Designing a minibinder against an ArsR family regulator

Our target is an ArsR family transcriptional regulator from Actinomycetes. The site we are looking at combines a helical surface with neighbouring strands and loops, and it offers acidic, basic and nonpolar side chains.

Here is the target sequence: MDEVIHAPVRFSIVAALAGVDYADFATIRDAVEVTDSTLSKQASVLEKAGYVKVSKGYVGKRPRTWLSLTRDGRRAYASHLAALRAIAGG

And here is our starting design, an 89-residue helical minibinder: MSLKEKIIKVLIDLIEKYEGDEDKFYEAKLKARKEFLKSVEKSDRLFVSYLFSIAEMAFVDPKLTLEEIRKLLEKKAEQYEKNVKEMLQ

Here is the predicted structure of the unmutated complex.
């Protein structure tokens, strides 16, 4: 069981990112239904673990932060799901 | 009409209506996104927000035609639906 991904909020963030190539901060925040502060803190934990990439830039004149799963993050999520499926009745 | 078709129609209409006006497009996009988020299941909120984000990026790209933007949105939506199906299997 991957303890970094197992935490409820971090699991939700990783699950959301698994469905897309990348997404901006607000997209993930609204999907996971957390505050900006909570998402920032949890994404930082995931980034330090090597599971999430944080990129900054602009859309037109507006600053944007993007989140994506790294290759390691996608593999760790897939392994975590397999472990959960085995517990639930695999 | 599917949720995908409804979202893309609204986004294409907004991009065409506000061509050349990033601020008005942005404000109209936020209003439209809010209306969709009120009406969809929680499991569809990421899908809505994701497509709206793609549309904003496409709007500011001077090299994309309206038809190319429509195709991009369709491609991204289809890939999302495929990814979600695979995660549920």
């Amino acid at each position: 069981m991957d303890e970094v991904i197992h935490a409820p909020v971090r699991f939700s963030i990783v699950a959301a990112l698994a469905g897309v190539d990348y997404a901006d901060f607000a997209t993930i925040r609204d999907a996971v239904e957390v505050t900006d502060s909570t998402l920032s803190k949890q994404a930082s934990v995931l980034e330090k673990a090597g599971y999430v990439k944080v990129s900054k830039g602009y859309v037109g004149k507006r600053p944007r932060t993007w989140l994506s799963l790294t290759r390691d993050g996608r593999r760790a999520y897939a392994s975590h799901l397999a472990a959960l499926r085995a517990i639930a009745g695999g | 009409m599917s949720l995908k078709e409804k979202i893309i129609k609204v986004l294409i209409d907004l991009i065409e209506k506000y061509e050349g006006d990033e601020d008005k497009f942005y404000e109209a996009k936020l209003k439209a996104r809010k209306e969709f988020l009120k009406s969809v299941e929680k499991s569809d909120r990421l899908f809505v927000s994701y497509l709206f984000s793609i549309a904003e990026m496409a709007f500011v790209d001077p090299k994309l035609t309206l038809e190319e933007i429509r195709k991009l949105l369709e491609k991204k939506a289809e890939q999302y639906e495929k990814n979600v199906k695979e995660m549920l299997q």

Every structure and outcome here is a computational prediction, untested by experiment. In each round a script makes one or more substitutions in the best binder so far, which we call the baseline.

Round 1. We begin with S49A, in binder helix 3, where the serine rests against the target's Thr27. Our model suggests that this enhances recognition of the target, and S49A enters the baseline. Ala49 keeps the packing and adds a backbone hydrogen bond to Thr27, while binder Arg33 and Arg45 gain hydrogen bonds to the target backbone at Ala26 and Asp30, respectively. Removing the hydroxyl probably lets the helices settle together.

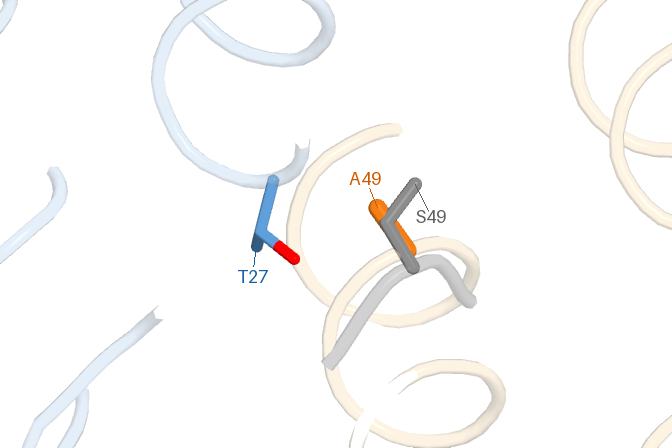
S49A beside target Thr27, with the old side chain in gray, the new one in orange and the target in blue. Here and below, any dashes link polar atoms that lie close in one sampled model; some don't hold up in repeat predictions, and the text doesn't count them.

Round 2. Next come E22Y and Y80F. Binder Glu22 forms a salt bridge with target Arg62 and hydrogen-bonds to the backbone of target Lys61; binder Tyr80 touches target Val20. Against the baseline, the pair is predicted to leave binding about unchanged, so we keep neither. Tyr22 lies against target Val59 and Arg62 and bonds to the Val59 backbone, perhaps offsetting the lost salt bridge. Phe80 still meets Val20.

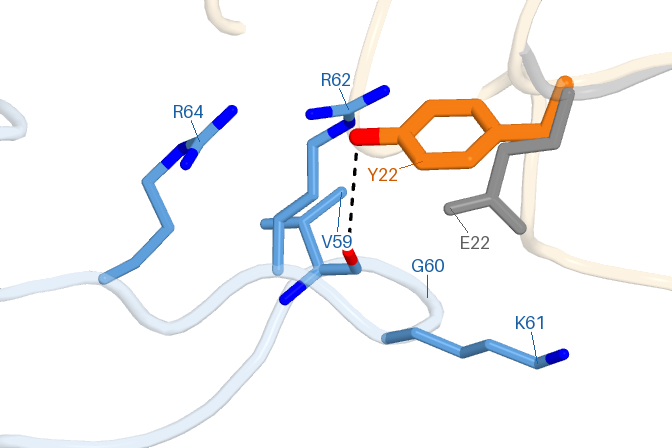
E22Y with target Val59, Lys61 and Arg62.

Round 3. Now consider R33N and V60D. Binder Arg33 pairs with target Asp30 and bonds to the Ala26 backbone, while binder Val60 covers target Val59 and Gly60. The binder bearing both is predicted to engage the target far less tightly than the baseline does. Asn33 finds no lasting partner, and Asp60 touches Val59 and bonds to the Gly60 backbone. The lost salt bridge or the charge beside a nonpolar patch could each be responsible.

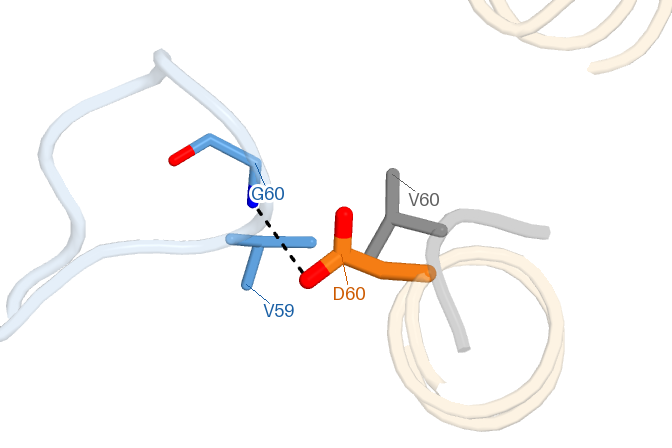
V60D with target Val59 and Gly60.

Round 4. Y26F removes the hydroxyl from a helix 2 tyrosine that leans on target Arg62. Following this substitution, the binder is expected to bind about as strongly as before, and the baseline stands. Phe26 contacts both Arg62 and Val59 of the target, which suggests that the ring is enough here.

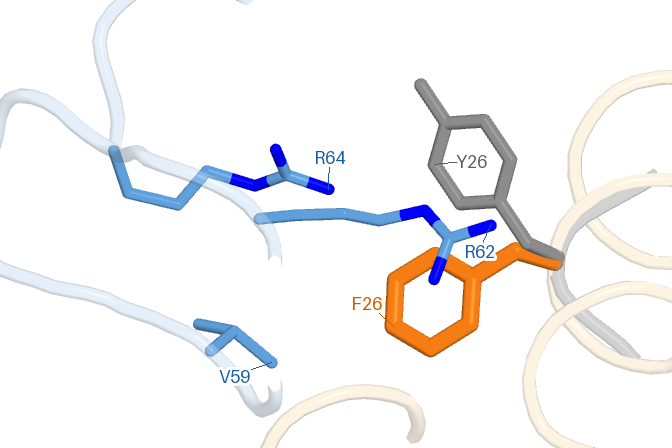
Y26F with target Val59, Arg62 and Arg64.

Round 5. Q79K changes a helix 4 glutamine that has no persistent contact with the target. Once it is made, the binder is predicted to grip about as tightly as the baseline, which we retain. The lysine finds no partner either, so this position probably lies outside the interface.

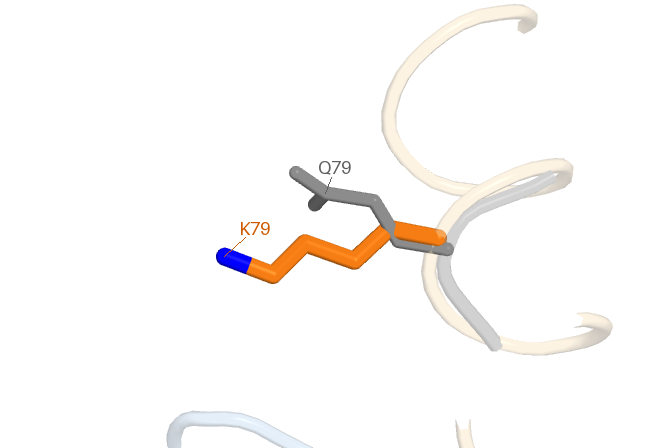
Q79K, with no target residue near enough to show.

Round 6. With A49G, we remove the methyl group that sits against target Thr27. Our model suggests that recognition is essentially unaffected, and alanine stays. Gly49 gives up the packing but keeps the backbone hydrogen bond, and binder Ser53 now touches target Trp66. Close approach may matter more here than the methyl itself.

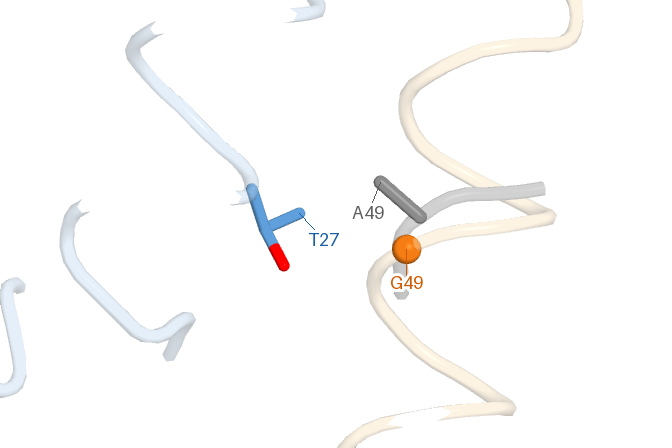
A49G with target Thr27.

Round 7. D23S and K76D both alter salt bridges: binder Asp23 pairs with target Lys61 and Arg62, and binder Lys76 with target Asp21. Against the baseline, they are predicted to give a much poorer binder. Ser23 only grazes Arg62, and Asp76 holds no contact. Poorer charge matching is the likely cause, possibly including repulsion from Asp21, but we cannot divide the cost between the substitutions.

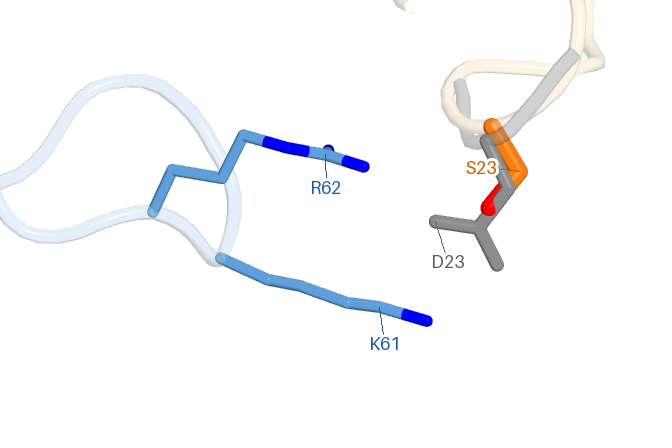
D23S with target Lys61 and Arg62.

Round 8. Y80W and N83P both lie in helix 4, where Tyr80 meets target Val20 and Asn83 hydrogen-bonds to the backbone of target Gly19. The binder bearing them is modelled as engaging far less tightly than the baseline. Trp80 still reaches Val20, but Pro83 loses contact, and binder Tyr50 and Lys76 lose their links to target Asp21. Proline may distort the helix, though the bulky tryptophan could also contribute.

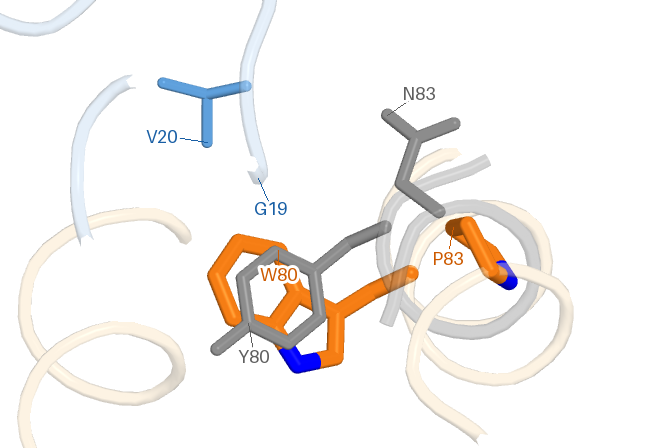
Y80W and N83P with target Gly19 and Val20.

Round 9. A49T puts a branched side chain where alanine packs against target Thr27 and shares a backbone hydrogen bond with it. Following this substitution, predicted binding is much weaker. Thr49 still touches Thr27, but that hydrogen bond disappears, as does the one from binder Arg33 to target Ala26. With glycine matching alanine, serine behind it and threonine far behind, we can infer a tight spot with little room beyond a methyl.

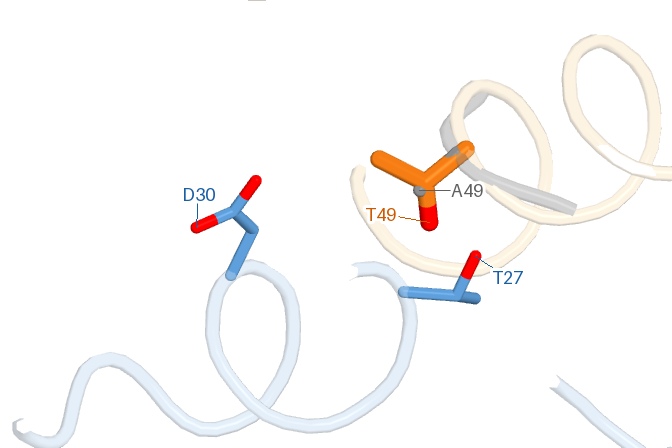
A49T with target Thr27 and Asp30.

Round 10. Take E22K with N83D. Binder Glu22 engages target Lys61 and Arg62, and binder Asn83 bonds to the backbone of target Gly19. Once these are made, the binder is expected to grip far more loosely than the baseline. The model cannot place it reliably, so we have no new contacts to read. On chemical grounds, Lys22 might repel the basic target residues, and Asp83 would lack asparagine's hydrogen bond donor.

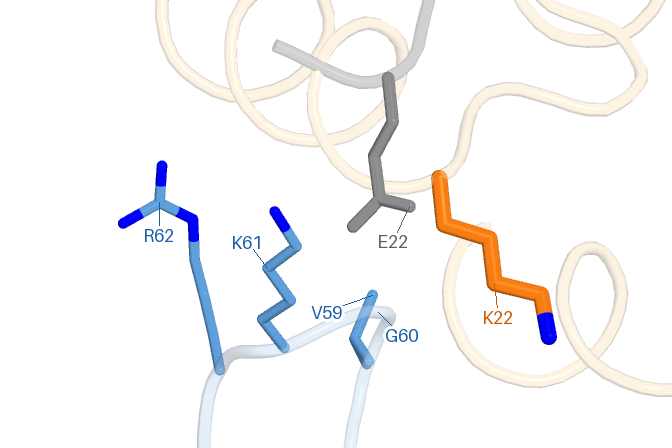
E22K with target Val59, Gly60, Lys61 and Arg62.

Round 11. In helix 3 we have L46M and E56D. Leu46 sits on target Ala16 and Ala31, while Glu56 touches target Val59 and pairs with target Arg64. Our model suggests little effect on recognition, so neither is kept. Met46 also reaches target Val20, Thr27 and Ile28, and Asp56 keeps only the salt bridge. The extra packing may balance the loss of polar links from binder Tyr50, Lys76 and Ser53 to target Asp21 and Asp24.

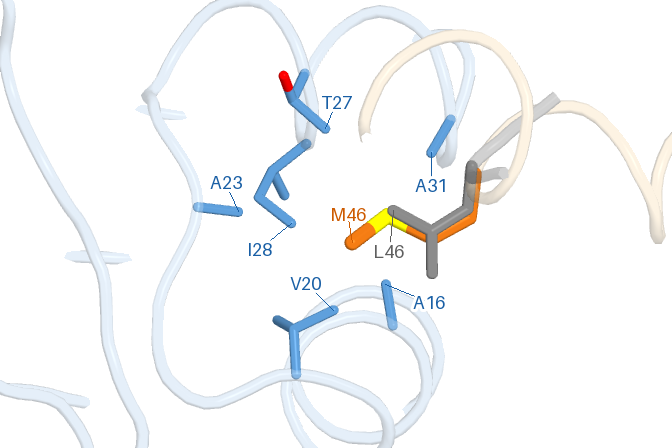
L46M with target Ala16, Val20, Thr27, Ile28 and Ala31.

Round 12. Y26F returns, now with Y80V; these tyrosines contact target Arg62 and Val20, respectively. Against the baseline, the predicted result is a comparable binder, and we carry neither forward. Phe26 again adds target Val59, while Val80 merely brushes target Gly19 and Val20. The links from binder Tyr50 and Lys76 to target Asp21 vanish again, so neither they nor the ring at position 80 seem essential.

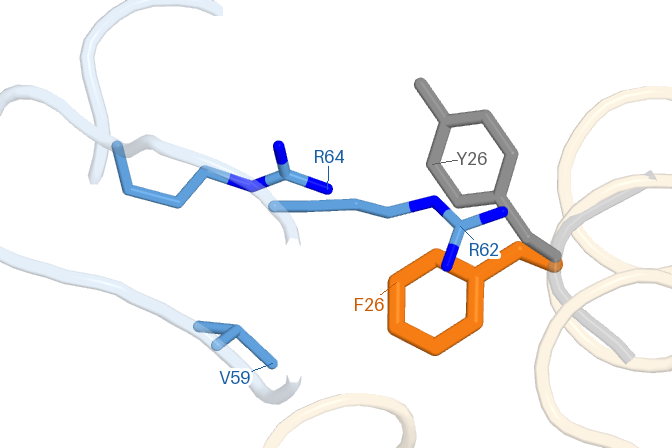
Y26F with target Val59, Arg62 and Arg64.

Round 13. L37F and V60L enlarge nonpolar binder residues: Leu37 lies against target Asp30, and Val60 against target Val59 and Gly60. The binder bearing them is computed to engage far less tightly than the baseline. Phe37 still meets Asp30, but Leu60 loses Gly60, and binder Arg33 loses its bond to target Ala26. Extra bulk at either position may push the surfaces apart.

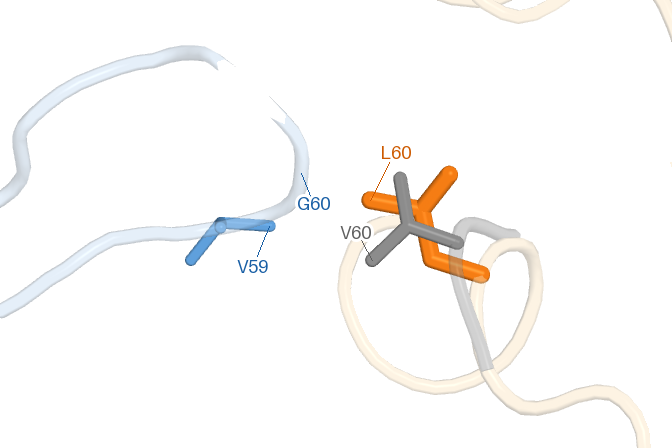
V60L with target Val59 and Gly60.

Round 14. L37K places a positive charge where that helix 2 leucine touches target Asp30. Following this substitution, the binder is predicted to bind more weakly. You might expect a salt bridge, but Lys37 makes no stable contact, and binder Arg33 again lets go of target Ala26. Leucine's packing may help hold this part of the interface in position.

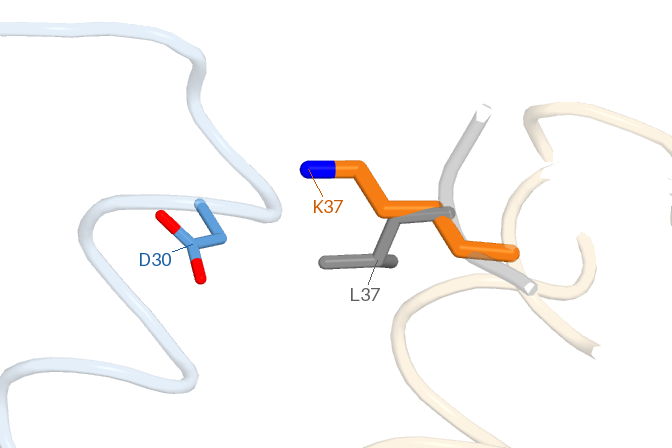
L37K with target Asp30.

Round 15. M57E and M87Q make two methionines polar. Met57, in helix 3, nestles among target Tyr22, Val59 and Trp66; Met87, in helix 4, touches target Ala18 and has a backbone hydrogen bond to target Arg85. Once both are made, the binder is predicted to grip more tightly, and it becomes our baseline. Glu57 hydrogen-bonds to Tyr22 and Trp66, while Gln87 adds a bond to the Ala18 backbone. Both seem to satisfy polar groups while retaining packing, and we cannot credit either alone.

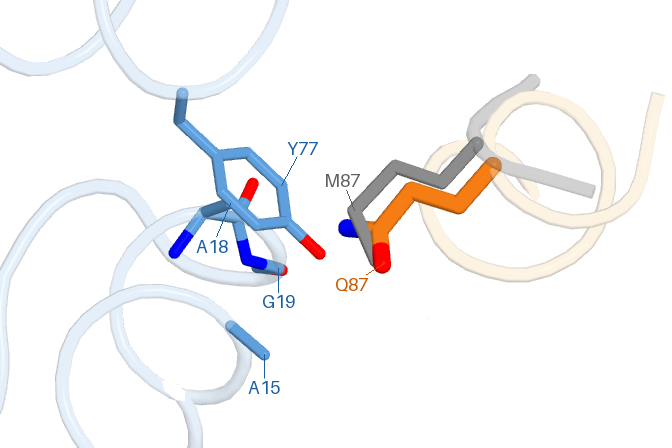
M87Q with target Ala15, Ala18, Gly19 and Tyr77.

Round 16. On that baseline come Y50Q and Y80V. Both tyrosines touch target Val20, and Tyr50 also hydrogen-bonds to target Asp21. Our model suggests that recognition stays about the same, so the baseline holds. Gln50 keeps Val20 and bonds to the backbone of target Tyr22, Val80 makes only glancing contact, and binder Gln87 shifts its bond from target Ala18 to Ala15. These exchanges probably cancel out.

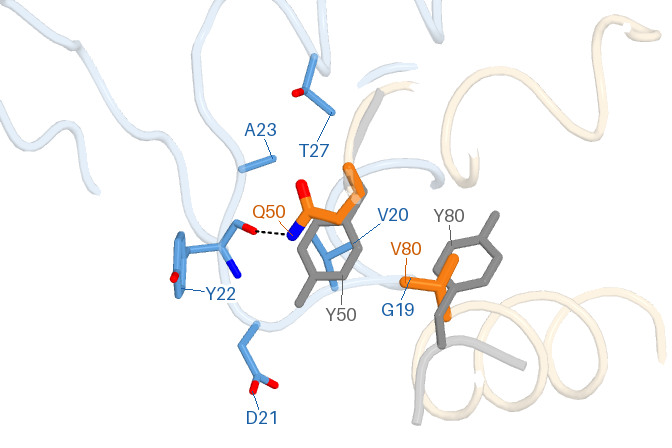
Y50Q and Y80V with target Gly19, Val20, Asp21 and Tyr22.

The best design overall therefore carries S49A, M57E and M87Q. It is predicted to bind far better than the starting design, with a confidently modelled interface.

Here is its sequence: MSLKEKIIKVLIDLIEKYEGDEDKFYEAKLKARKEFLKSVEKSDRLFVAYLFSIAEEAFVDPKLTLEEIRKLLEKKAEQYEKNVKEQLQ

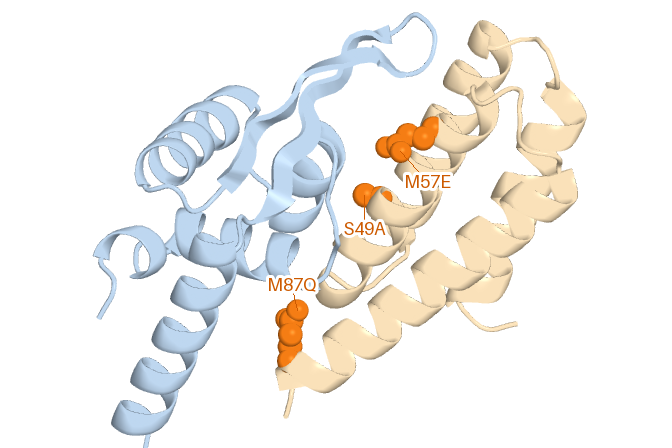
The final complex, with the target in pale blue, the binder in pale orange and the side chains changed by S49A, M57E and M87Q as orange spheres.

So what does this target want? In binder helix 3, the predictions favor alanine or glycine at position 49, close against target Thr27, a nonpolar residue at 46 over target Ala16 and Ala31, and a compact valine at 60. Taken as a pair, they favor glutamate at 57, hydrogen-bonding to target Tyr22 and Trp66, and glutamine at 87, bonding to the target backbone.

Around these, the favored design matches charges. Binder Glu22, Asp23 and Glu56 face the target's basic Lys61, Arg62 and Arg64, while binder Arg33, Lys42 and Arg45 face its acidic Asp30 and Glu33. Binder Leu37 and Asn83 look worth keeping, either tyrosine or phenylalanine serves at 26, and positions 50, 79 and 80 allow some variety.

The predictions argue most directly against threonine at binder position 49 and lysine at 37. With less certainty, because these substitutions came in pairs, they also discourage extra bulk at 37 or 60, aspartate at 60, proline or aspartate at 83, reversed charges at 22 or 76, and giving up the salt bridges at 23 or 33.